The binder covered a patch of bacterial dihydrofolate reductase where loops met short stretches of helix. Methionine, leucine, isoleucine and phenylalanine side chains made part of this surface oily, while backbone groups and several arginines offered polar partners.

The target sequence: MKIAMIAAMARDRVIGRDNAMPWHLPADLAHFKQVTLGKPILMGRRTFESIGRPLPGRRNLVISRNPDYAPSGVEVFPSVEAALAAVGEVPEVMIIGGGKLYTQLLERADVLYLTHIDLTVEGDTRFPDYQAYAWNRRDLVCHQPDERNPYPYRFETLERQR

The starting design, a 92-residue minibinder: GGEEEARERRYFTGELDRLLQRISDNADAIFAKKAGPSADGYAEAKFNLLLFFMLMNLPDDAYDRLYAELKAEFDPFLEKFKARRRAYEAAQ

Backbone model:
Amino acid sequence: MKIAMIAAMARDRVIGRDNAMPWHLPADLAHFKQVTLGKPILMGRRTFESIGRPLPGRRNLVISRNPDYAPSGVEVFPSVEAALAAVGEVPEVMIIGGGKLYTQLLERADVLYLTHIDLTVEGDTRFPDYQAYAWNRRDLVCHQPDERNPYPYRFETLERQR
Amino acid sequence: GGEEEARERRYFTGELDRLLQRISDNADAIFAKKAGPSADGYAEAKFNLLLFFMLMNLPDDAYDRLYAELKAEFDPFLEKFKARRRAYEAAQ
Repeated sequence: MKIAMIAAMARDRVIGRDNAMPWHLPADLAHFKQVTLGKPILMGRRTFESIGRPLPGRRNLVISRNPDYAPSGVEVFPSVEAALAAVGEVPEVMIIGGGKLYTQLLERADVLYLTHIDLTVEGDTRFPDYQAYAWNRRDLVCHQPDERNPYPYRFETLERQR
Repeated sequence: GGEEEARERRYFTGELDRLLQRISDNADAIFAKKAGPSADGYAEAKFNLLLFFMLMNLPDDAYDRLYAELKAEFDPFLEKFKARRRAYEAAQ
């Protein structure tokens, strides 16, 4: 089983502002949907509460130490270790955030699915310094802005060197 | 189909209404905590998160139709919010 992380970031690895996205980029949202659909997704409680309901077509796993936290349509675990054990035999589990979970799991990540948005924005949450580890670039696809996607963006897939 | 799309349209229209009401009800607290245009960015970021959930739950063509509808409601709200922020700042 591979541990994968998926994140979209502006310059300086900014991924969020006030538990929300400081950009509108539908192509990135479509990419997120395409990459994660049919795979287990793992997220922190704050990330799940921001999305408000389970993402369809995916097994939704949420980390919370509160034993009474049991929202409908998700599986809740007290730890990352418990969640990963419960995933079982799958090719890939997708870490979708937030920033604390990315930081906790970066050392163990086998794959990064990164969107780089050519945009400078103010933000309070950053993707961890993944360049501290060695990666092979599996893929890079660059896009120009268009009517619906107002910034240049790139989809990058990185695979951990072991 | 059309019945499922109408159900999702009611859901996301309702979610936007609740979001805008929460932002409006907490506007002074937001202005006190955020400097200048940073408060406007807070509102925009919350709207963008709602659009993320719309894309996850709708086919592309239904998303485009509903996006246009929600944008038409959000944009005037944002302009009023900016005006409220400027008035708040002038009163400080």

The binder's second helix made most of the contacts, with additions from the first and third. Each variant in this series was ranked against the current lead, the best design up to that point. All structures and binding outcomes here came from computation, and none was measured.

## Trial 1: Positions 42 and 53

Together, Tyr42→Lys and Phe53→Ala were predicted to diminish binding. In the starting design, these two rings on the second helix had rested against target Asp18 and Ile51, respectively. Losing that packing may have mattered, but the variant could not be placed reliably, and neither swap could be singled out.

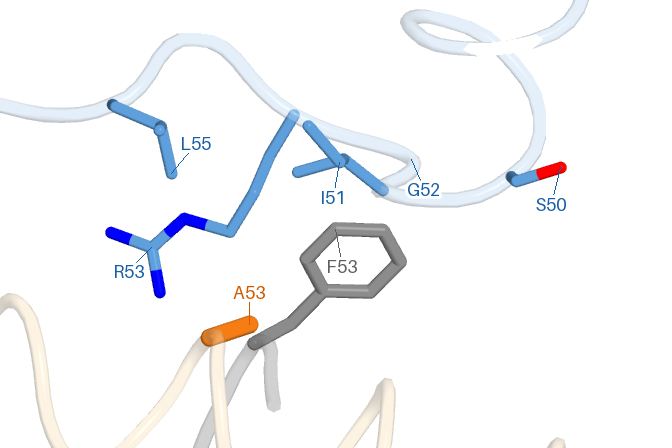
Phe53→Ala near target Ile51 and Arg53, with the old side chain gray, the new one orange and target residues blue. These views use one predicted model apiece and draw its polar contacts as dashes; only those that persist from model to model count as bonds in the text.

## Trial 2: Position 49

Leu49→Met left predicted affinity about level. Leucine had touched target Ala20 and Ser50, and the longer methionine also reached Ile51. Elsewhere, binder Ser38 gained a hydrogen bond to target Arg17. The extra contacts brought no clear advantage, so the starting design stayed.

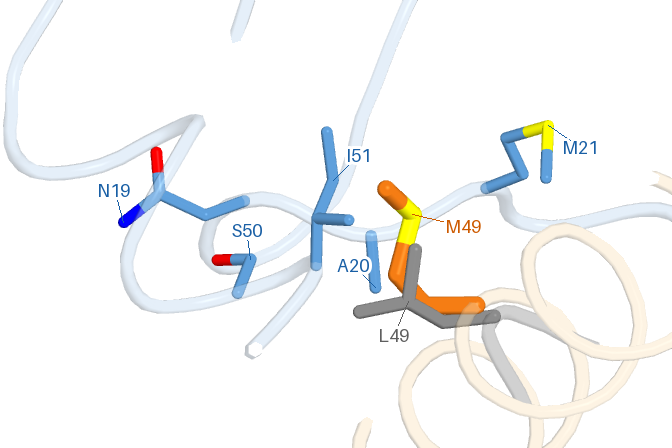
Leu49→Met beside target Ala20, Ser50 and Ile51.

## Trial 3: Positions 38 and 46

Ser38→Asp with Lys46→Ala was predicted to be harmful. The serine had hydrogen-bonded to target Glu122, and the lysine to the backbone of target Asp18. No dependable structure emerged, but aspartate might have been repelled by the glutamate, and alanine's side chain could not donate a hydrogen bond.

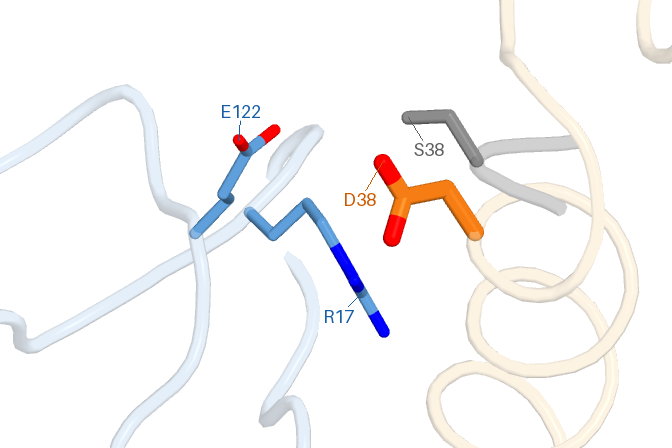
Ser38→Asp with target Arg17 and Glu122.

## Trial 4: Position 51

Leu51→Met was predicted to be harmless but offered no gain. Leucine had packed against target His24, whereas methionine only grazed His24 and Leu29, suggesting that snug packing here was dispensable.

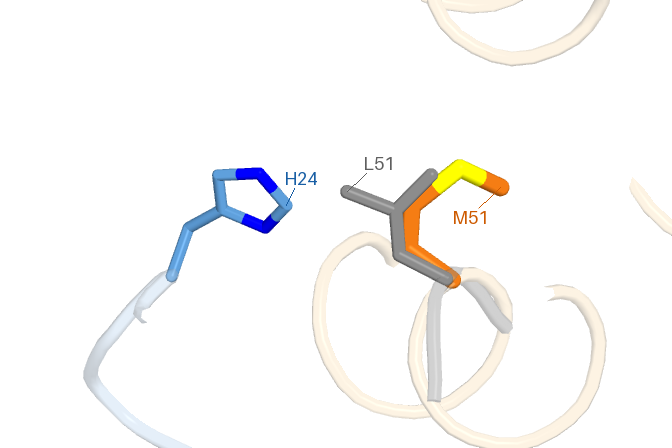
Leu51→Met next to target His24.

## Trial 5: Positions 34 and 55

With Lys34→Met and Leu55→Tyr, predicted affinity rose sharply, and the variant became the current lead. In a binder loop, position 34 gave up its salt bridge to target Asp18. On the second helix, Tyr55 kept leucine's contact with target Leu29 and its backbone hydrogen bond to target Lys33, and added packing against Ala30 and Lys33.

The broad ring plausibly covered that target helix more fully, although this trial alone could not separate the swaps. Binder Ala45 and Lys46 also gained hydrogen bonds to the target backbone at Met21 and Asn19.

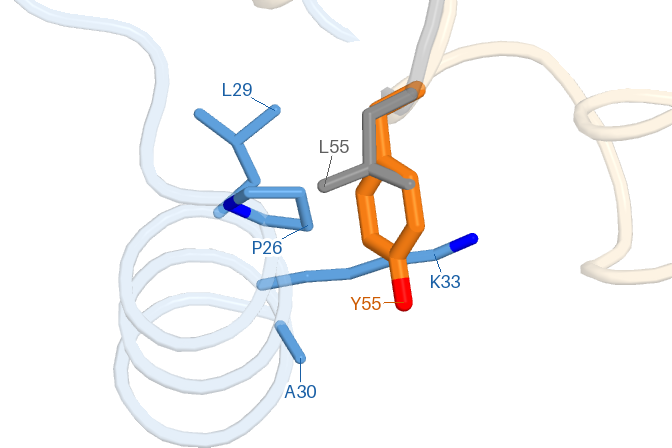
Leu55→Tyr beside target Leu29, Ala30 and Lys33.

## Trial 6: Position 52

Phe52→Ile was predicted to diminish binding severely. The phenylalanine had sat among target Met21, Leu29, Phe32 and Leu55, and the variant had no trustworthy placement. Since isoleucine is also hydrophobic, this cluster probably needed the reach and flat shape of the ring.

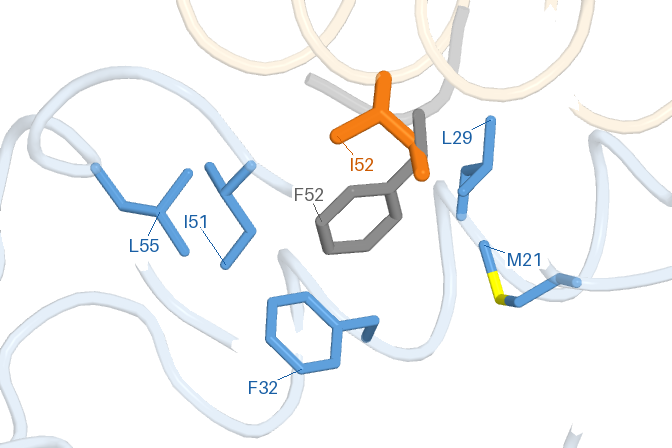
Phe52→Ile among target Met21, Leu29, Phe32 and Leu55.

## Trial 7: Positions 56 and 60

Met56→Gln and Asp60→Glu were predicted to boost binding, and both were carried forward. Glutamine preserved methionine's packing against target Phe32 and Leu55 while adding hydrogen bonds to target Arg58 and the backbone of Leu29. On the third helix, Asp60 had lacked a steady partner, but the longer glutamate formed a salt bridge with target Arg148. Either swap, or both, could have supplied the gain.

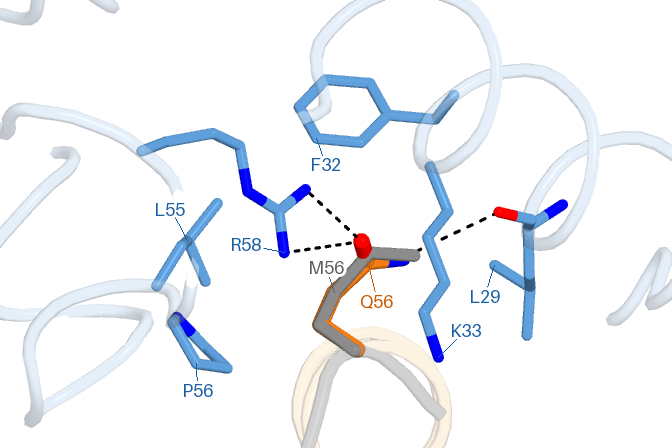
Met56→Gln with target Leu29, Phe32, Leu55 and Arg58.

## Trial 8: Positions 34 and 64

After Met34→Arg and Asp64→Gln, predicted affinity hardly moved. Unlike the unengaged methionine, arginine formed a salt bridge with target Asp18, though close to the positive Arg17. Glutamine gave up aspartate's salt bridge to target Arg148. These effects may have cancelled, or each may have been small.

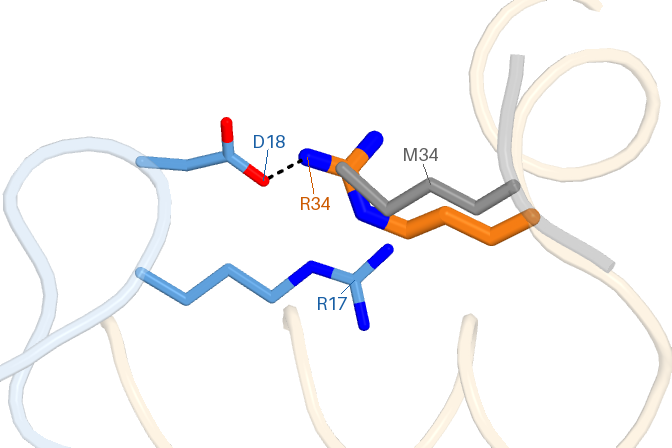
Met34→Arg near target Arg17 and Asp18.

## Trial 9: Position 34

Met34→Lys, which restored the starting residue, was predicted to be neutral, and methionine stayed. Neither side chain held a steady target contact. Because undoing this swap made so little difference, Tyr55 was the likely source of the gain in trial 5.

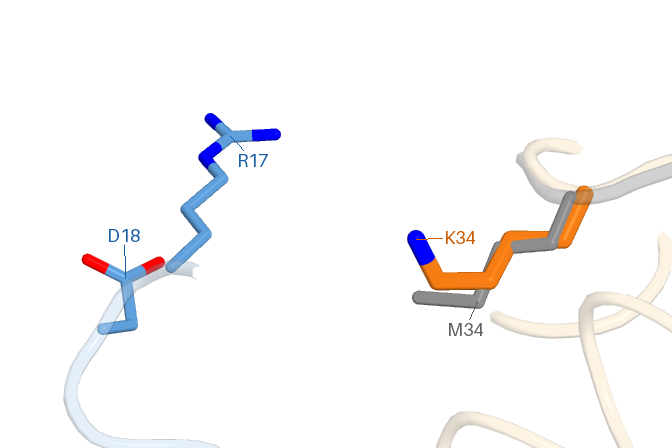
Met34→Lys with target Arg17 and Asp18.

## Trial 10: Positions 34 and 49

Met34→Phe with Leu49→Val produced no clear change in predicted affinity. The new ring leaned on target Arg17, and the binder's own Lys33 gained a salt bridge to target Asp18. Valine kept leucine's contact with target Met21 but exchanged Ser50 for Ala20. Both positions appeared tolerant, and neither swap was kept.

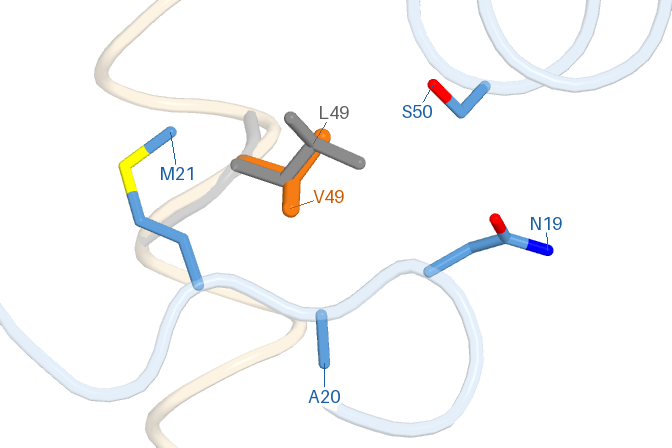
Leu49→Val beside target Ala20, Met21 and Ser50.

## Trial 11: Position 53

Phe53→Val was predicted to be helpful and joined the current lead. Just before the swap, the ring had lain against target Arg53 and Leu55, whereas valine packed against target Ile51 and Arg53. A compact, branched side chain may have fitted this spot better. The still smaller alanine of trial 1 had come with another swap, so the lower size limit remained uncertain.

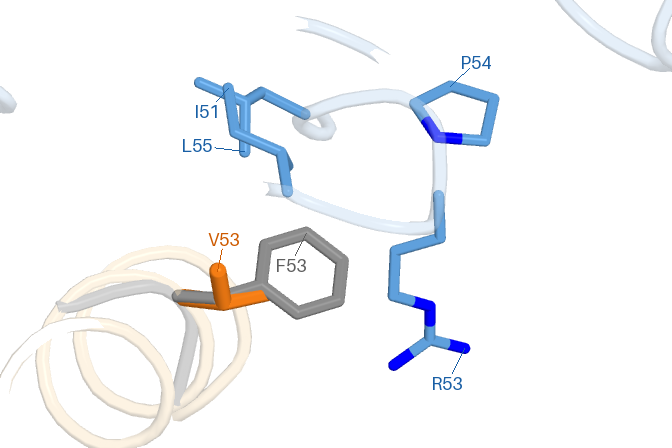
Phe53→Val among target Ile51, Arg53 and Leu55.

## Trial 12: Positions 11 and 52

With Tyr11→Lys and Phe52→Trp, predicted affinity fell. Tyrosine on the first helix had packed against target Arg53, which the like-charged lysine only brushed. Tryptophan touched the same hydrophobic residues as phenylalanine, but binder Ala45 and Lys46 lost their hydrogen bonds to the target backbone. Either the charge or the bulkier ring may have been responsible. New contacts, including a salt bridge from binder Glu15 to target Arg53, did not make up the difference.

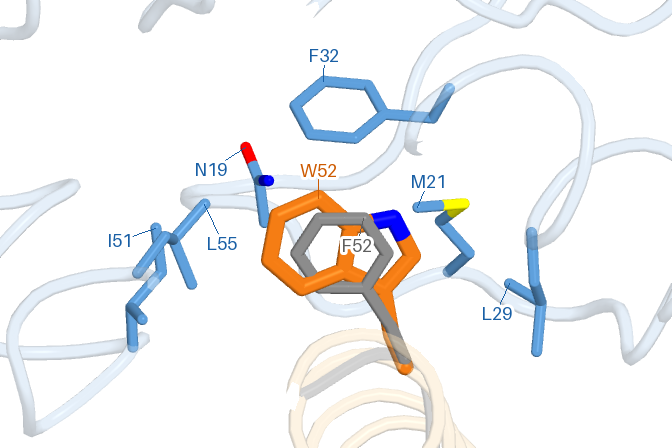
Phe52→Trp among target Met21, Leu29, Phe32, Ile51 and Leu55.

## Trial 13: Positions 48 and 56

Asn48→Val and Gln56→Thr together were predicted to be very harmful. Asparagine had hydrogen-bonded to the backbone of target Met21 and Trp23, and valine kept the packing there without those bonds. The shorter threonine lost glutamine's bonds to target Leu29 and Arg58 and touched only Leu55. Removing two well-placed amides was a plausible cause, though their shares were unknown.

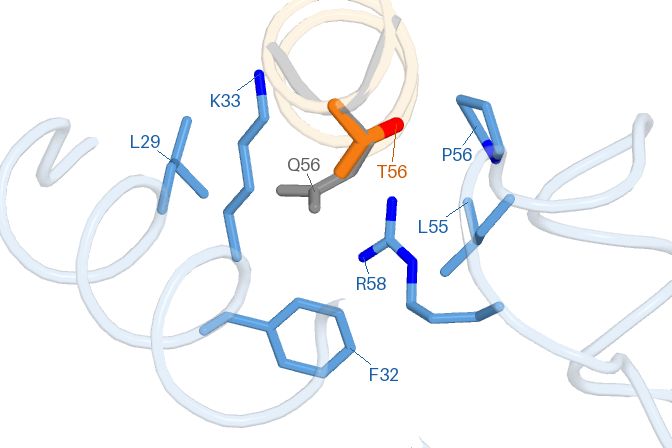
Gln56→Thr with target Leu29, Phe32, Leu55 and Arg58.

## Trial 14: Positions 48 and 55

Asn48→Tyr with Tyr55→Glu was predicted to diminish binding greatly. With no reliable arrangement for the variant, only the earlier contacts offered clues. Tyrosine was probably too bulky to reproduce asparagine's bonds to the target loop, and charged glutamate seemed a poor substitute for a ring against target Leu29 and Ala30.

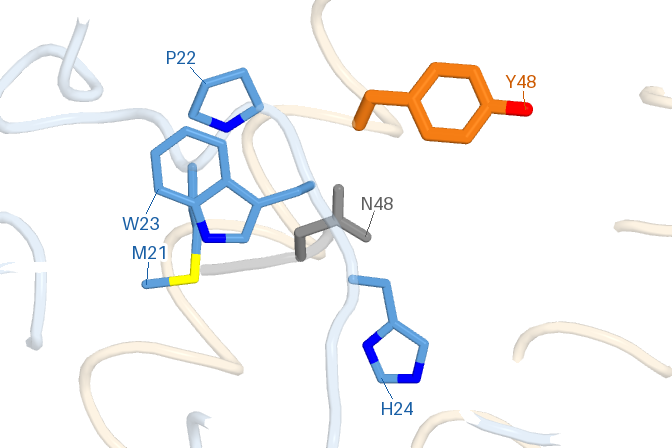
Asn48→Tyr, laid onto the earlier design's pose, near target Met21, Trp23 and His24.

## Trial 15: Positions 44 and 51

Glu44→Asp and Leu51→Met were predicted to be harmless, without displacing the current lead. Glutamate had lacked a steady partner, and aspartate merely skimmed target Met21. Methionine again loosened the contact with target His24. Binder Gln56 also lost its bond to the backbone of target Leu29, suggesting that this bond was not essential.

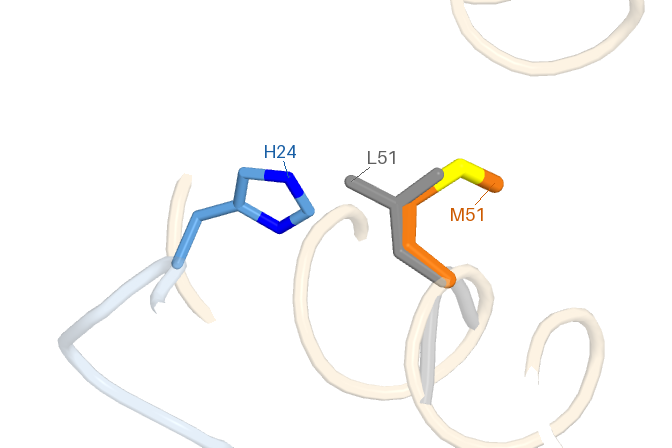
Leu51→Met beside target His24.

## Trial 16: Positions 11 and 67

Following Tyr11→His and Tyr67→Leu, predicted affinity fell steeply. The tyrosines had rested on target Arg53 and His24, respectively, and neither replacement held a steady contact. The binder shifted, and its Ala45 and Lys46 lost their bonds to the target backbone. One or both rings may have braced the main binding helix in place.

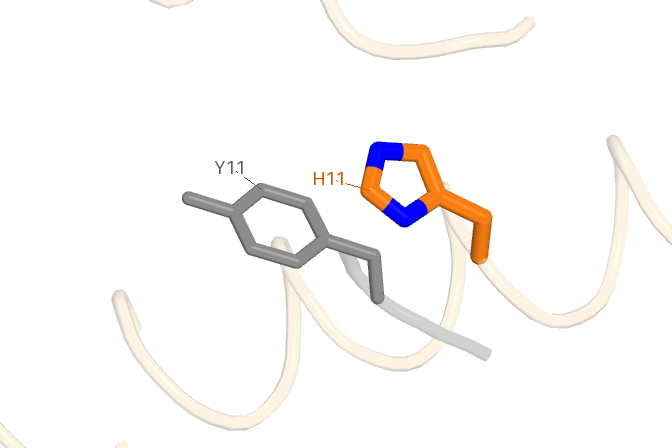
Tyr11→His, with the old binder laid onto the new pose and no target residue close enough to draw.

## Trial 17: Positions 11 and 64

Tyr11→Asp with Asp64→Tyr left predicted affinity essentially unchanged, and neither was kept. Aspartate scarcely reached target Arg53, but binder Phe12 took up packing there. Tyr64 replaced a salt bridge to target Arg148 with packing against Pro26 and Arg148.

Binder Ala45 and Lys46 again lost their bonds to the target backbone, so that loss alone did not readily explain the earlier declines. Tyr11 also appeared replaceable, which cast suspicion on the swaps at 52 and 67 in trials 12 and 16 without isolating them.

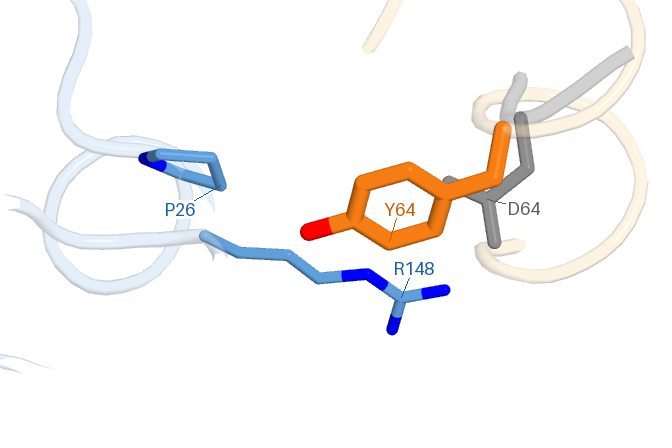
Asp64→Tyr near target Pro26 and Arg148.

## The overall best and the target's preferences

The best design came from trial 11 and carried Lys34→Met, Phe53→Val, Leu55→Tyr, Met56→Gln and Asp60→Glu. It was predicted to bind far better than the start, with a confidently modelled interface.

Its sequence: GGEEEARERRYFTGELDRLLQRISDNADAIFAKMAGPSADGYAEAKFNLLLFVMYQNLPEDAYDRLYAELKAEFDPFLEKFKARRRAYEAAQ

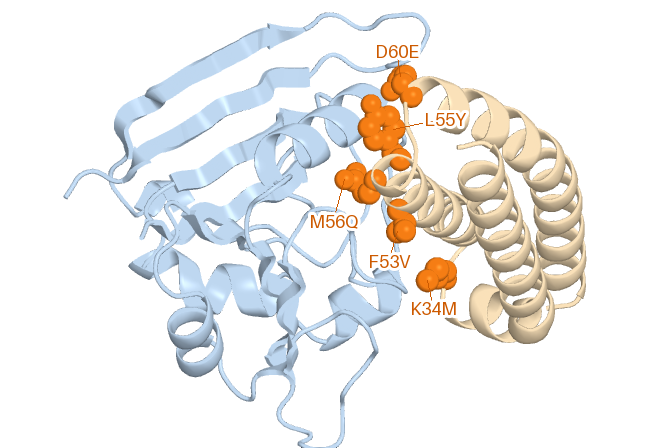
The final complex, with the target pale blue, the binder pale orange and side chains that differ from the start as orange spheres.

The predictions favored a second helix with hydrophobic side chains sized to each spot: phenylalanine at 52 in the cluster around target Leu29 and Phe32, compact valine at 53 beside target Ile51, and tyrosine at 55 across target Leu29, Ala30 and Lys33. On the less certain evidence of paired swaps, they also favored amides at 48 and 56 for hydrogen bonding, glutamate at 60 facing target Arg148, and tyrosine at 67 against target His24.

Binder positions 34, 44, 49, 51 and 64 tolerated the swaps tried, and added contacts there brought no clear predicted benefit. The clearest thing to avoid was trading the ring at 52 for a smaller, branched side chain. The predictions also went strongly against pairs of swaps that removed Asn48, or that stripped both flanking tyrosines at 11 and 67.